# Substitutions in a minibinder against a Knr4/Smi1-like protein

The target was a Knr4/Smi1-like domain-containing protein from Actinomycetes.

Target sequence: MNTSYGWSDLFPEEEPAAEGPDQPPLPPGHGLHPPADESEVIRLEERLGVNLPPSYRQFLLYSDGWGVEEYSLWPVAEVGWLRDVDPSTVEAWSSRDDVPDDLYFVYGEEQNHHAIRREYLPDTLSVGLWDGDLLLNPHVMTPDGEWEAWLLAAWMPGAKRHRSFWGLMKDLCTP

Starting binder sequence: GISKKLLIEYLKFLLRKGKRYKEFDADSEELRKFIEKNYGTSVLNHPDSSVVDDISEFLEKDDITPDDFIKFVEEELEKL

A model of the two together, with the target as the first chain:
Amino acid sequence: MNTSYGWSDLFPEEEPAAEGPDQPPLPPGHGLHPPADESEVIRLEERLGVNLPPSYRQFLLYSDGWGVEEYSLWPVAEVGWLRDVDPSTVEAWSSRDDVPDDLYFVYGEEQNHHAIRREYLPDTLSVGLWDGDLLLNPHVMTPDGEWEAWLLAAWMPGAKRHRSFWGLMKDLCTP
Amino acid sequence: GISKKLLIEYLKFLLRKGKRYKEFDADSEELRKFIEKNYGTSVLNHPDSSVVDDISEFLEKDDITPDDFIKFVEEELEKL
């Protein structure tokens, strides 16, 4: 596998042990799927009308989804816009209207997870479940084409937001 | 009130954590701290929500086992 991202480091072949009930286990490699074909990813991009962000696109070429128990990354066939695949979640979230840029565009430890923008939510791409919805937001992109990535969760409540899918998955997979 | 969808997602999260606490043989103090952290910090804990009242009543018990908590969350889910 030729990738600029270290996906194999986040999905170890040996099943890791969690150190306690509050620490999610590292995702085991036995939940990985065969890679998606380049043609399957192209058809997904055509169906969605977008070019996928690089880190997420490379993940699909590494593994067509992943899943154990209640943690999942959707295979190509299940990926879709949140408005289409789960409109009830779009309706369920009341947003704080007019979240200003200086509150919203803070990443890392000082991020306000309650500061979500409801107007982005219908246009997010649903890519999995991880004690919440894993979402990719094309309204906020890096110059190299990464989309803002969210863990949207009722228990937070709000969203952990990262600049890329890679960044989000590193956070979720390392304590 | 909070939406039914978000409440269900919240309760499903609590159920998964209860099962994890059972897996690690967590004692009553550890479990109580978890419940209090998630009860007290969740904006979904609207003052008029029946779940908020039910959690408060559950926390009045002296010894809370993971099995007690799992059963409690399952009962709350069945109400919805």

Every structure and outcome here came from computational prediction, and none was checked by experiment.

Step 1. We begin with three substitutions in the binder's first helix: Leu6 to Asn, Arg16 to Asn and Arg20 to Ser. Leu6 had rested against the target's Ala92, Trp93 and Ala154, Arg16 had formed salt bridges with its Glu70 and Asp131, and Arg20 had touched its Pro21 and hydrogen-bonded to its Gln23 backbone. Once these were in the sequence, predicted affinity was far lower, and the binder could not be placed reliably. A hydrophobic contact and two positive charges went together, so we cannot single out a cause. The starting design remained the template, the best design so far, on which each step built.

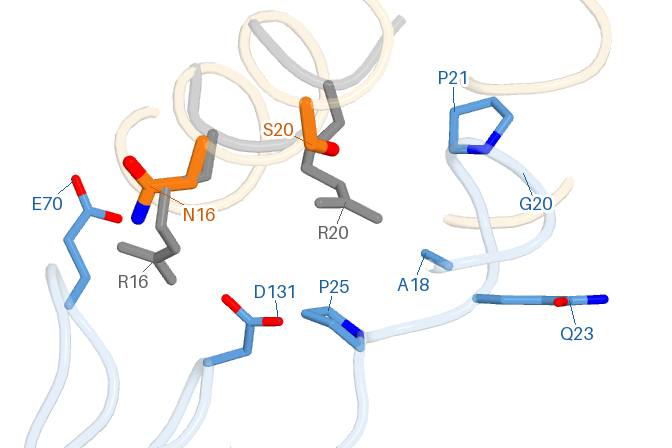
Arg20 to Ser and Arg16 to Asn, overlaid on the template's pose near target Pro21, Gln23, Glu70 and Asp131, with old side chains gray, new ones orange and target residues blue. The close-ups each come from a single predicted structure, whose polar contacts are dashed; a bond that most other predictions lack is treated as absent in the text.

Step 2. Next came Arg16 to Lys, at those same salt bridges, and Ser42 to Pro, where the second helix grazed the target's Pro157. Bearing these substitutions, the binder was predicted to bind much less strongly, with no dependable binding position. Lysine keeps the charge but may bridge two carboxylates less well, while proline may have distorted the helix. The template stayed.

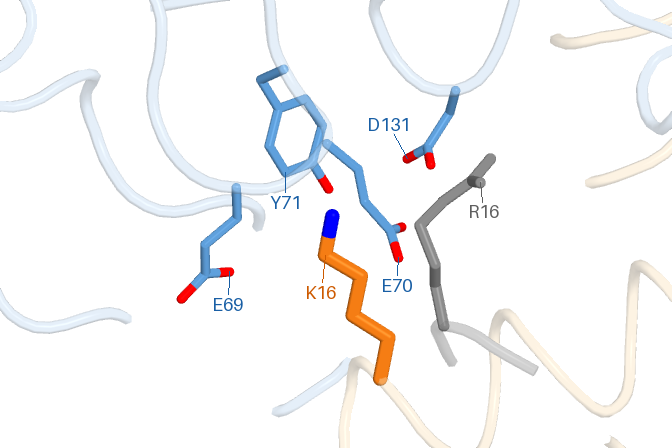
Arg16 to Lys, overlaid on the template's pose near target Glu70 and Asp131.

Step 3. Here Phe13 went to Leu and Val43 to Ala. The phenylalanine had lain against the target's Asp131 and Trp155, and the valine against its Pro157. If I had to sum up the prediction, it would be "much worse". No convincing complex emerged, perhaps because both side chains shrank and covered less of the target. Neither was kept.

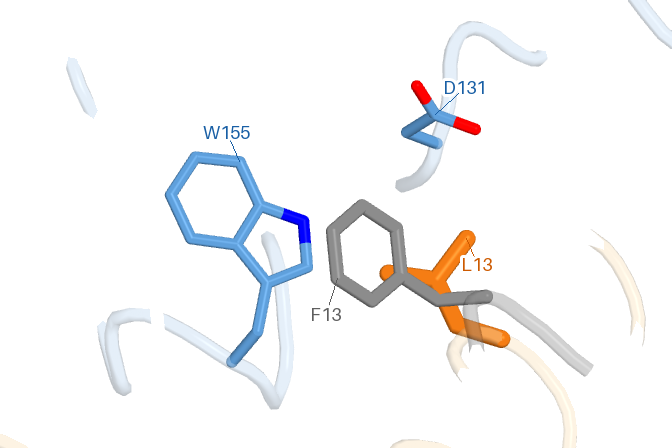
Phe13 to Leu, with target Asp131 and Trp155.

Step 4. Now take Leu6 to Ile alone, at the patch formed by the target's Ala92, Trp93 and Ala154. Modelled binding deteriorated sharply, and the binder's position became uncertain. Isoleucine is just as hydrophobic but branches closer to the backbone, so shape probably mattered here. Leu6 stayed.

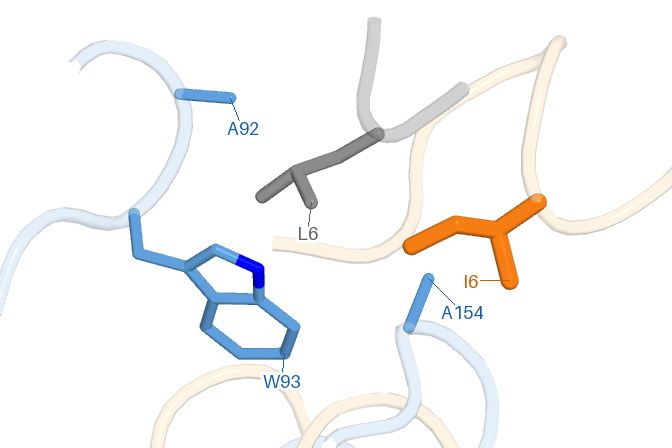
Leu6 to Ile, overlaid on the template's pose near target Ala92, Trp93 and Ala154.

Step 5. Phe13, the ring beside the target's Asp131 and Trp155, was changed to Met. With methionine in the sequence, expected affinity was lower. It still touched Trp155 but no longer Asp131, and the binder's Arg20 lost its hydrogen bond to the target's Gln23 backbone. A flexible chain may span this site less well than a broad ring. The template was unchanged.

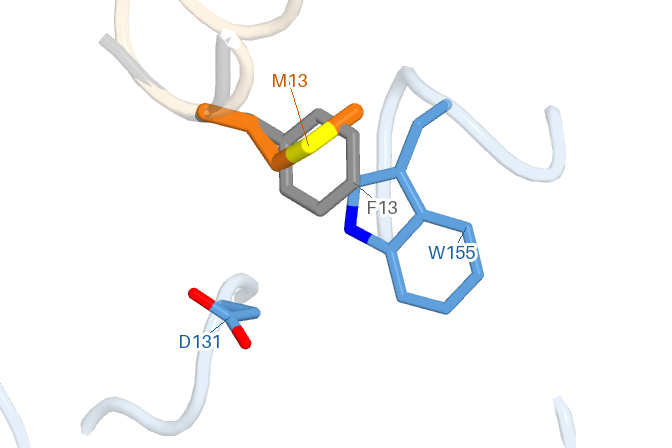
Phe13 to Met, with target Asp131 and Trp155.

Step 6. One helical turn away, Tyr10 also leaned on the target's Trp155, and it became His. Bearing this substitution, the binder was predicted to bind more strongly. Histidine kept that contact, and the binder's Phe24 gained one with the target's Glu19. The smaller ring may have let the helix settle closer, though the contacts did not establish this. The variant became the template.

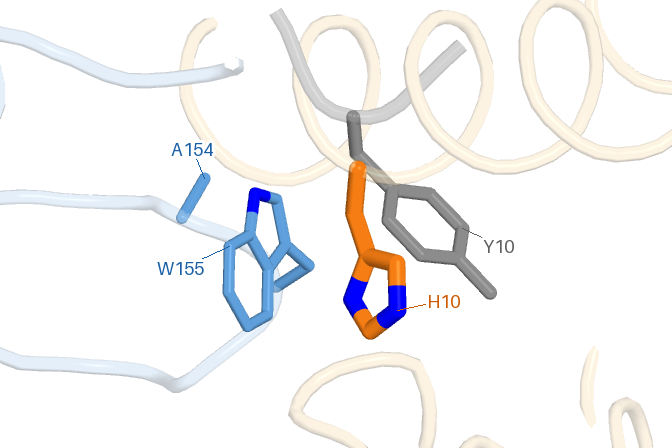
Tyr10 to His, with target Ala154 and Trp155.

Step 7. We return to Phe13, against the target's Asp131 and Trp155, this time going to Tyr. In a word, the prediction was "worse". Tyrosine kept both partners. Elsewhere, the binder's Lys5 gained a hydrogen bond to target Ser88 and Arg16 packed against target Asp131, while Arg20 came away from target Pro25. These mixed changes gave no clear explanation, and Phe13 was retained.

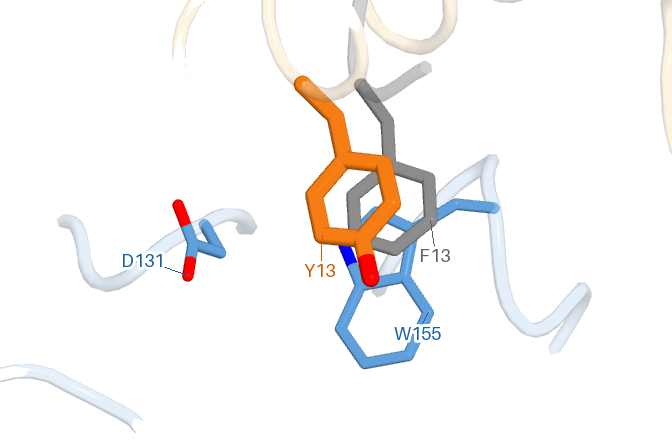
Phe13 to Tyr, with target Asp131 and Trp155.

Step 8. Leu6 to Ile was tried again, now alongside His10, with the leucine still on the target's Ala92, Trp93 and Ala154. Predicted binding deteriorated. Isoleucine reached the same residues, while the binder's Ile2 picked up target Pro157 and Ser3 hydrogen-bonded to the target's Ala92 backbone. More contacts did not help, which again suggested a poorer fit for isoleucine. The template stood.

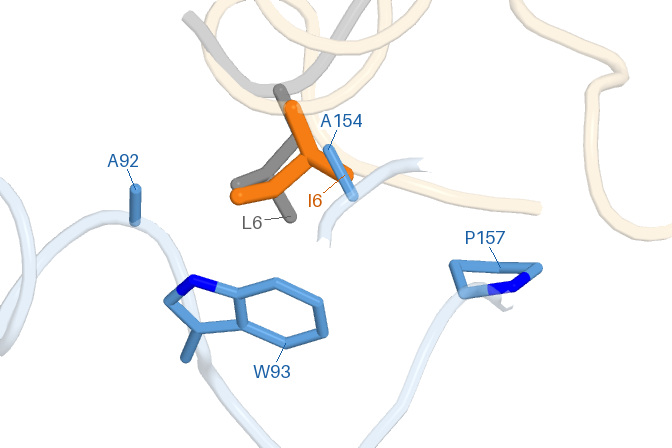
Leu6 to Ile, with target Ala92, Trp93, Ala154 and Pro157.

Step 9. This step combined Glu9 to Asp, Lys17 to Ile and Tyr21 to Lys. Glu9 had only brushed the target's Ala154, Lys17 had hydrogen-bonded to its Pro21 backbone, and Tyr21 had touched Pro21 and hydrogen-bonded to its Asp22. Once all three were in, computed affinity was far lower, and no trustworthy arrangement was found. Losing the hold on that proline-rich loop is a plausible cause, although no substitution was isolated. All were discarded.

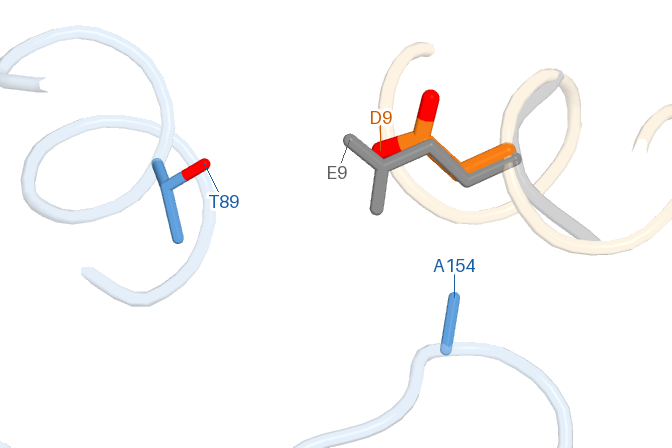
Glu9 to Asp, overlaid on the template's pose near target Thr89 and Ala154.

Step 10. Consider Leu6 to Asp with Tyr21 to Val, replacing the residues on the target's Trp93 patch and at its Pro21 and Asp22, respectively. Bearing these, the binder was expected to bind far less strongly, and it had no well-defined placement. Burying a charge on a hydrophobic patch is costly, and valine lacks tyrosine's ring and hydroxyl, so either could have been responsible. We stayed with the template.

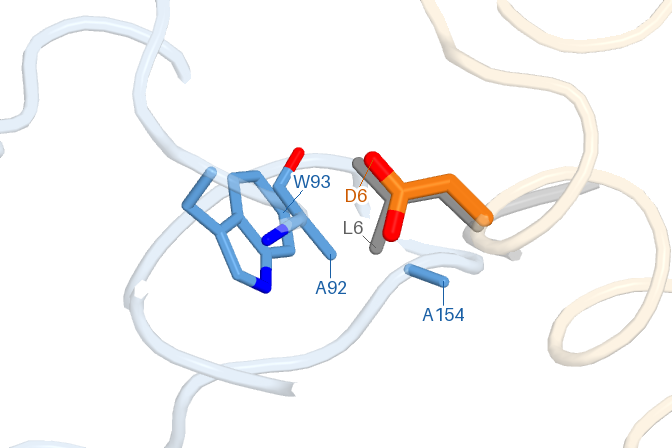
Leu6 to Asp, overlaid on the template's pose near target Ala92, Trp93 and Ala154.

Step 11. Phe13 to Tyr returned, beside the target's Asp131 and Trp155, together with Asn38 to Gln and Leu44 to Ile, second-helix positions with no consistent target contact. My one-word summary of the prediction would be "better". Tyr13 kept the ring's partners, Gln38 skimmed Trp155, and Ile44 still made no lasting contact. Elsewhere, the binder's Thr41 met target Trp155, Asn45 hydrogen-bonded to the target's Ala154 backbone, and Arg16 gained a salt bridge to target Glu70, while Val43 left target Pro157. Since Tyr13 alone had fared worse, the gain may have involved a repositioned second helix. All three entered the template.

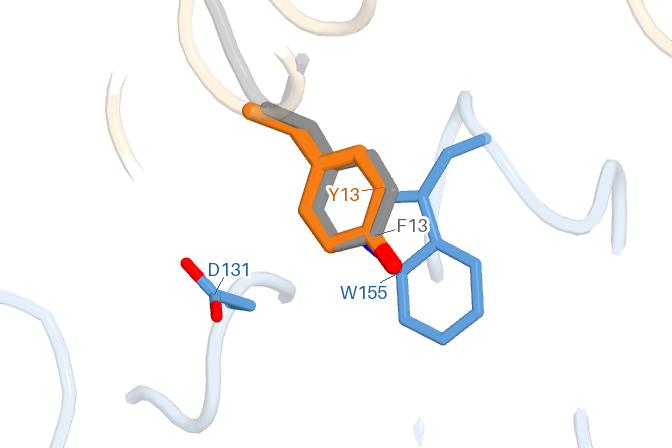
Phe13 to Tyr, with target Asp131 and Trp155.

Step 12. Then came Leu6 to Ile, Phe24 to Glu and Thr41 to Val. Leu6 had occupied its usual patch, Phe24 had covered the target's loop from Ala18 to Pro21, and Thr41 had touched its Trp155. Predicted binding deteriorated greatly, leaving the complex unresolved. Ile6 had already fared poorly alone, and Glu24 would trade a ring for a negative charge near the target's Glu19. The effect of Val41 could not be separated, and none was carried forward.

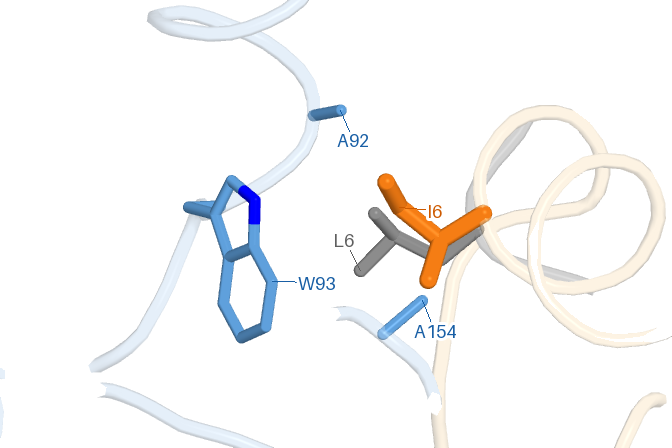
Leu6 to Ile, overlaid on the template's pose near target Ala92, Trp93 and Ala154.

Step 13. Thr41 to Val, at the target's Trp155, was now paired with Gly40 to Lys, which had no regular target partner. With these in the sequence, predicted affinity was higher. Val41 touched both Trp155 and Met156 of the target, while Lys40 found no steady partner. The binder's His10, Gln38 and Lys5 gained hydrogen bonds to the target's Ala154 backbone, Trp155 backbone and Ser88, respectively, although Asn45 stopped touching target Pro157. Valine may suit the hydrophobic surface, and replacing glycine may have steadied the helix. The pair joined the template.

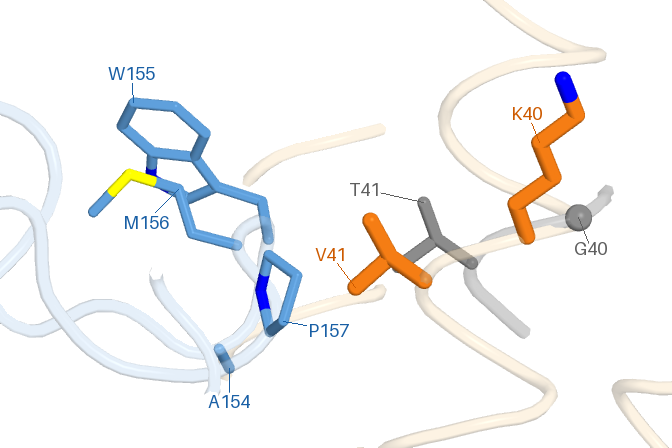
Thr41 to Val and Gly40 to Lys, with target Ala154, Trp155, Met156 and Pro157.

Step 14. Here Lys5 became Gln and Tyr13 became Leu. Lys5 had lain along the target's Ser88, Thr89 and Ala92, hydrogen-bonding to Ser88, and Tyr13 had met its Asp131 and Trp155. So substituted, the binder was predicted to bind much less strongly and could not be positioned with confidence. Losing either the ring or the positive charge facing this acidic target might explain it. The template was kept.

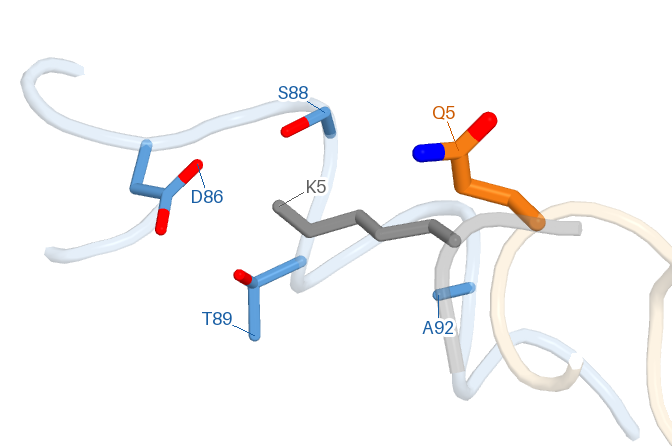
Lys5 to Gln, with target Asp86, Ser88, Thr89 and Ala92.

Step 15. Gln38, which hydrogen-bonded to the target's Trp155 backbone, was changed to Val. Put in a word, the prediction was "worse". Valine made no sustained contact, and the binder's His10 also lost its bond to the target's Ala154 backbone. Glutamine's length and amide probably helped hold this region together, so it was retained.

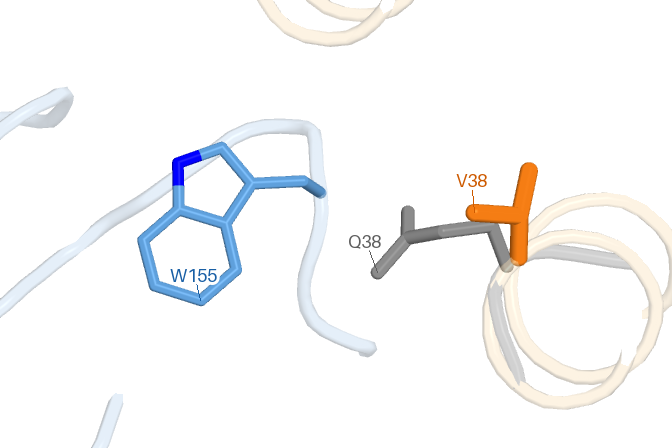
Gln38 to Val, with target Trp155.

The best design was therefore the one from step 13, carrying Tyr10 to His, Phe13 to Tyr, Asn38 to Gln, Gly40 to Lys, Thr41 to Val and Leu44 to Ile. It was predicted to bind far better than the start, with a confidently modelled interface.

Final binder sequence: GISKKLLIEHLKYLLRKGKRYKEFDADSEELRKFIEKQYKVSVINHPDSSVVDDISEFLEKDDITPDDFIKFVEEELEKL

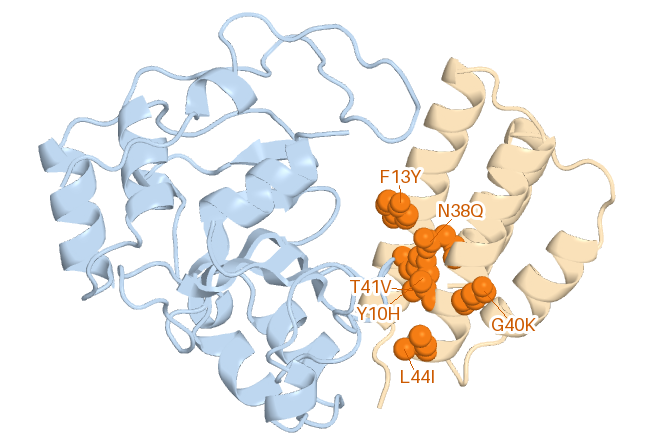
The whole final complex, with the target pale blue, the binder pale orange and the side chains that differ from the start as orange spheres.

So what did this target want? The predictions favored leucine at binder position 6, on the target's Ala92, Trp93 and Ala154. Around target Trp155, they favored histidine at 10, an aromatic ring at 13 and glutamine at 38, with His10 and Gln38 bonding to the target's backbone. Tyr13 and the hydrophobic Val41 were favored only in combination with other substitutions. The binder's Ile44 ended up against target Pro157, and Asn45 bonded to target Arg96 and the Ala154 and Met156 backbones.

The best-scoring design also kept Lys5 on the target's Ser88 helix and Arg16 between its Glu70 and Asp131. Along the target's Ala18 to Pro25 loop, it offered long basic side chains, Lys17 and Arg20, and aromatic rings, Tyr21 and Phe24. These positions were changed only in groups, so their individual importance remained uncertain, but the predictions argued against stripping those charges and rings. They argued most directly against isoleucine at 6, methionine at 13 and valine at 38.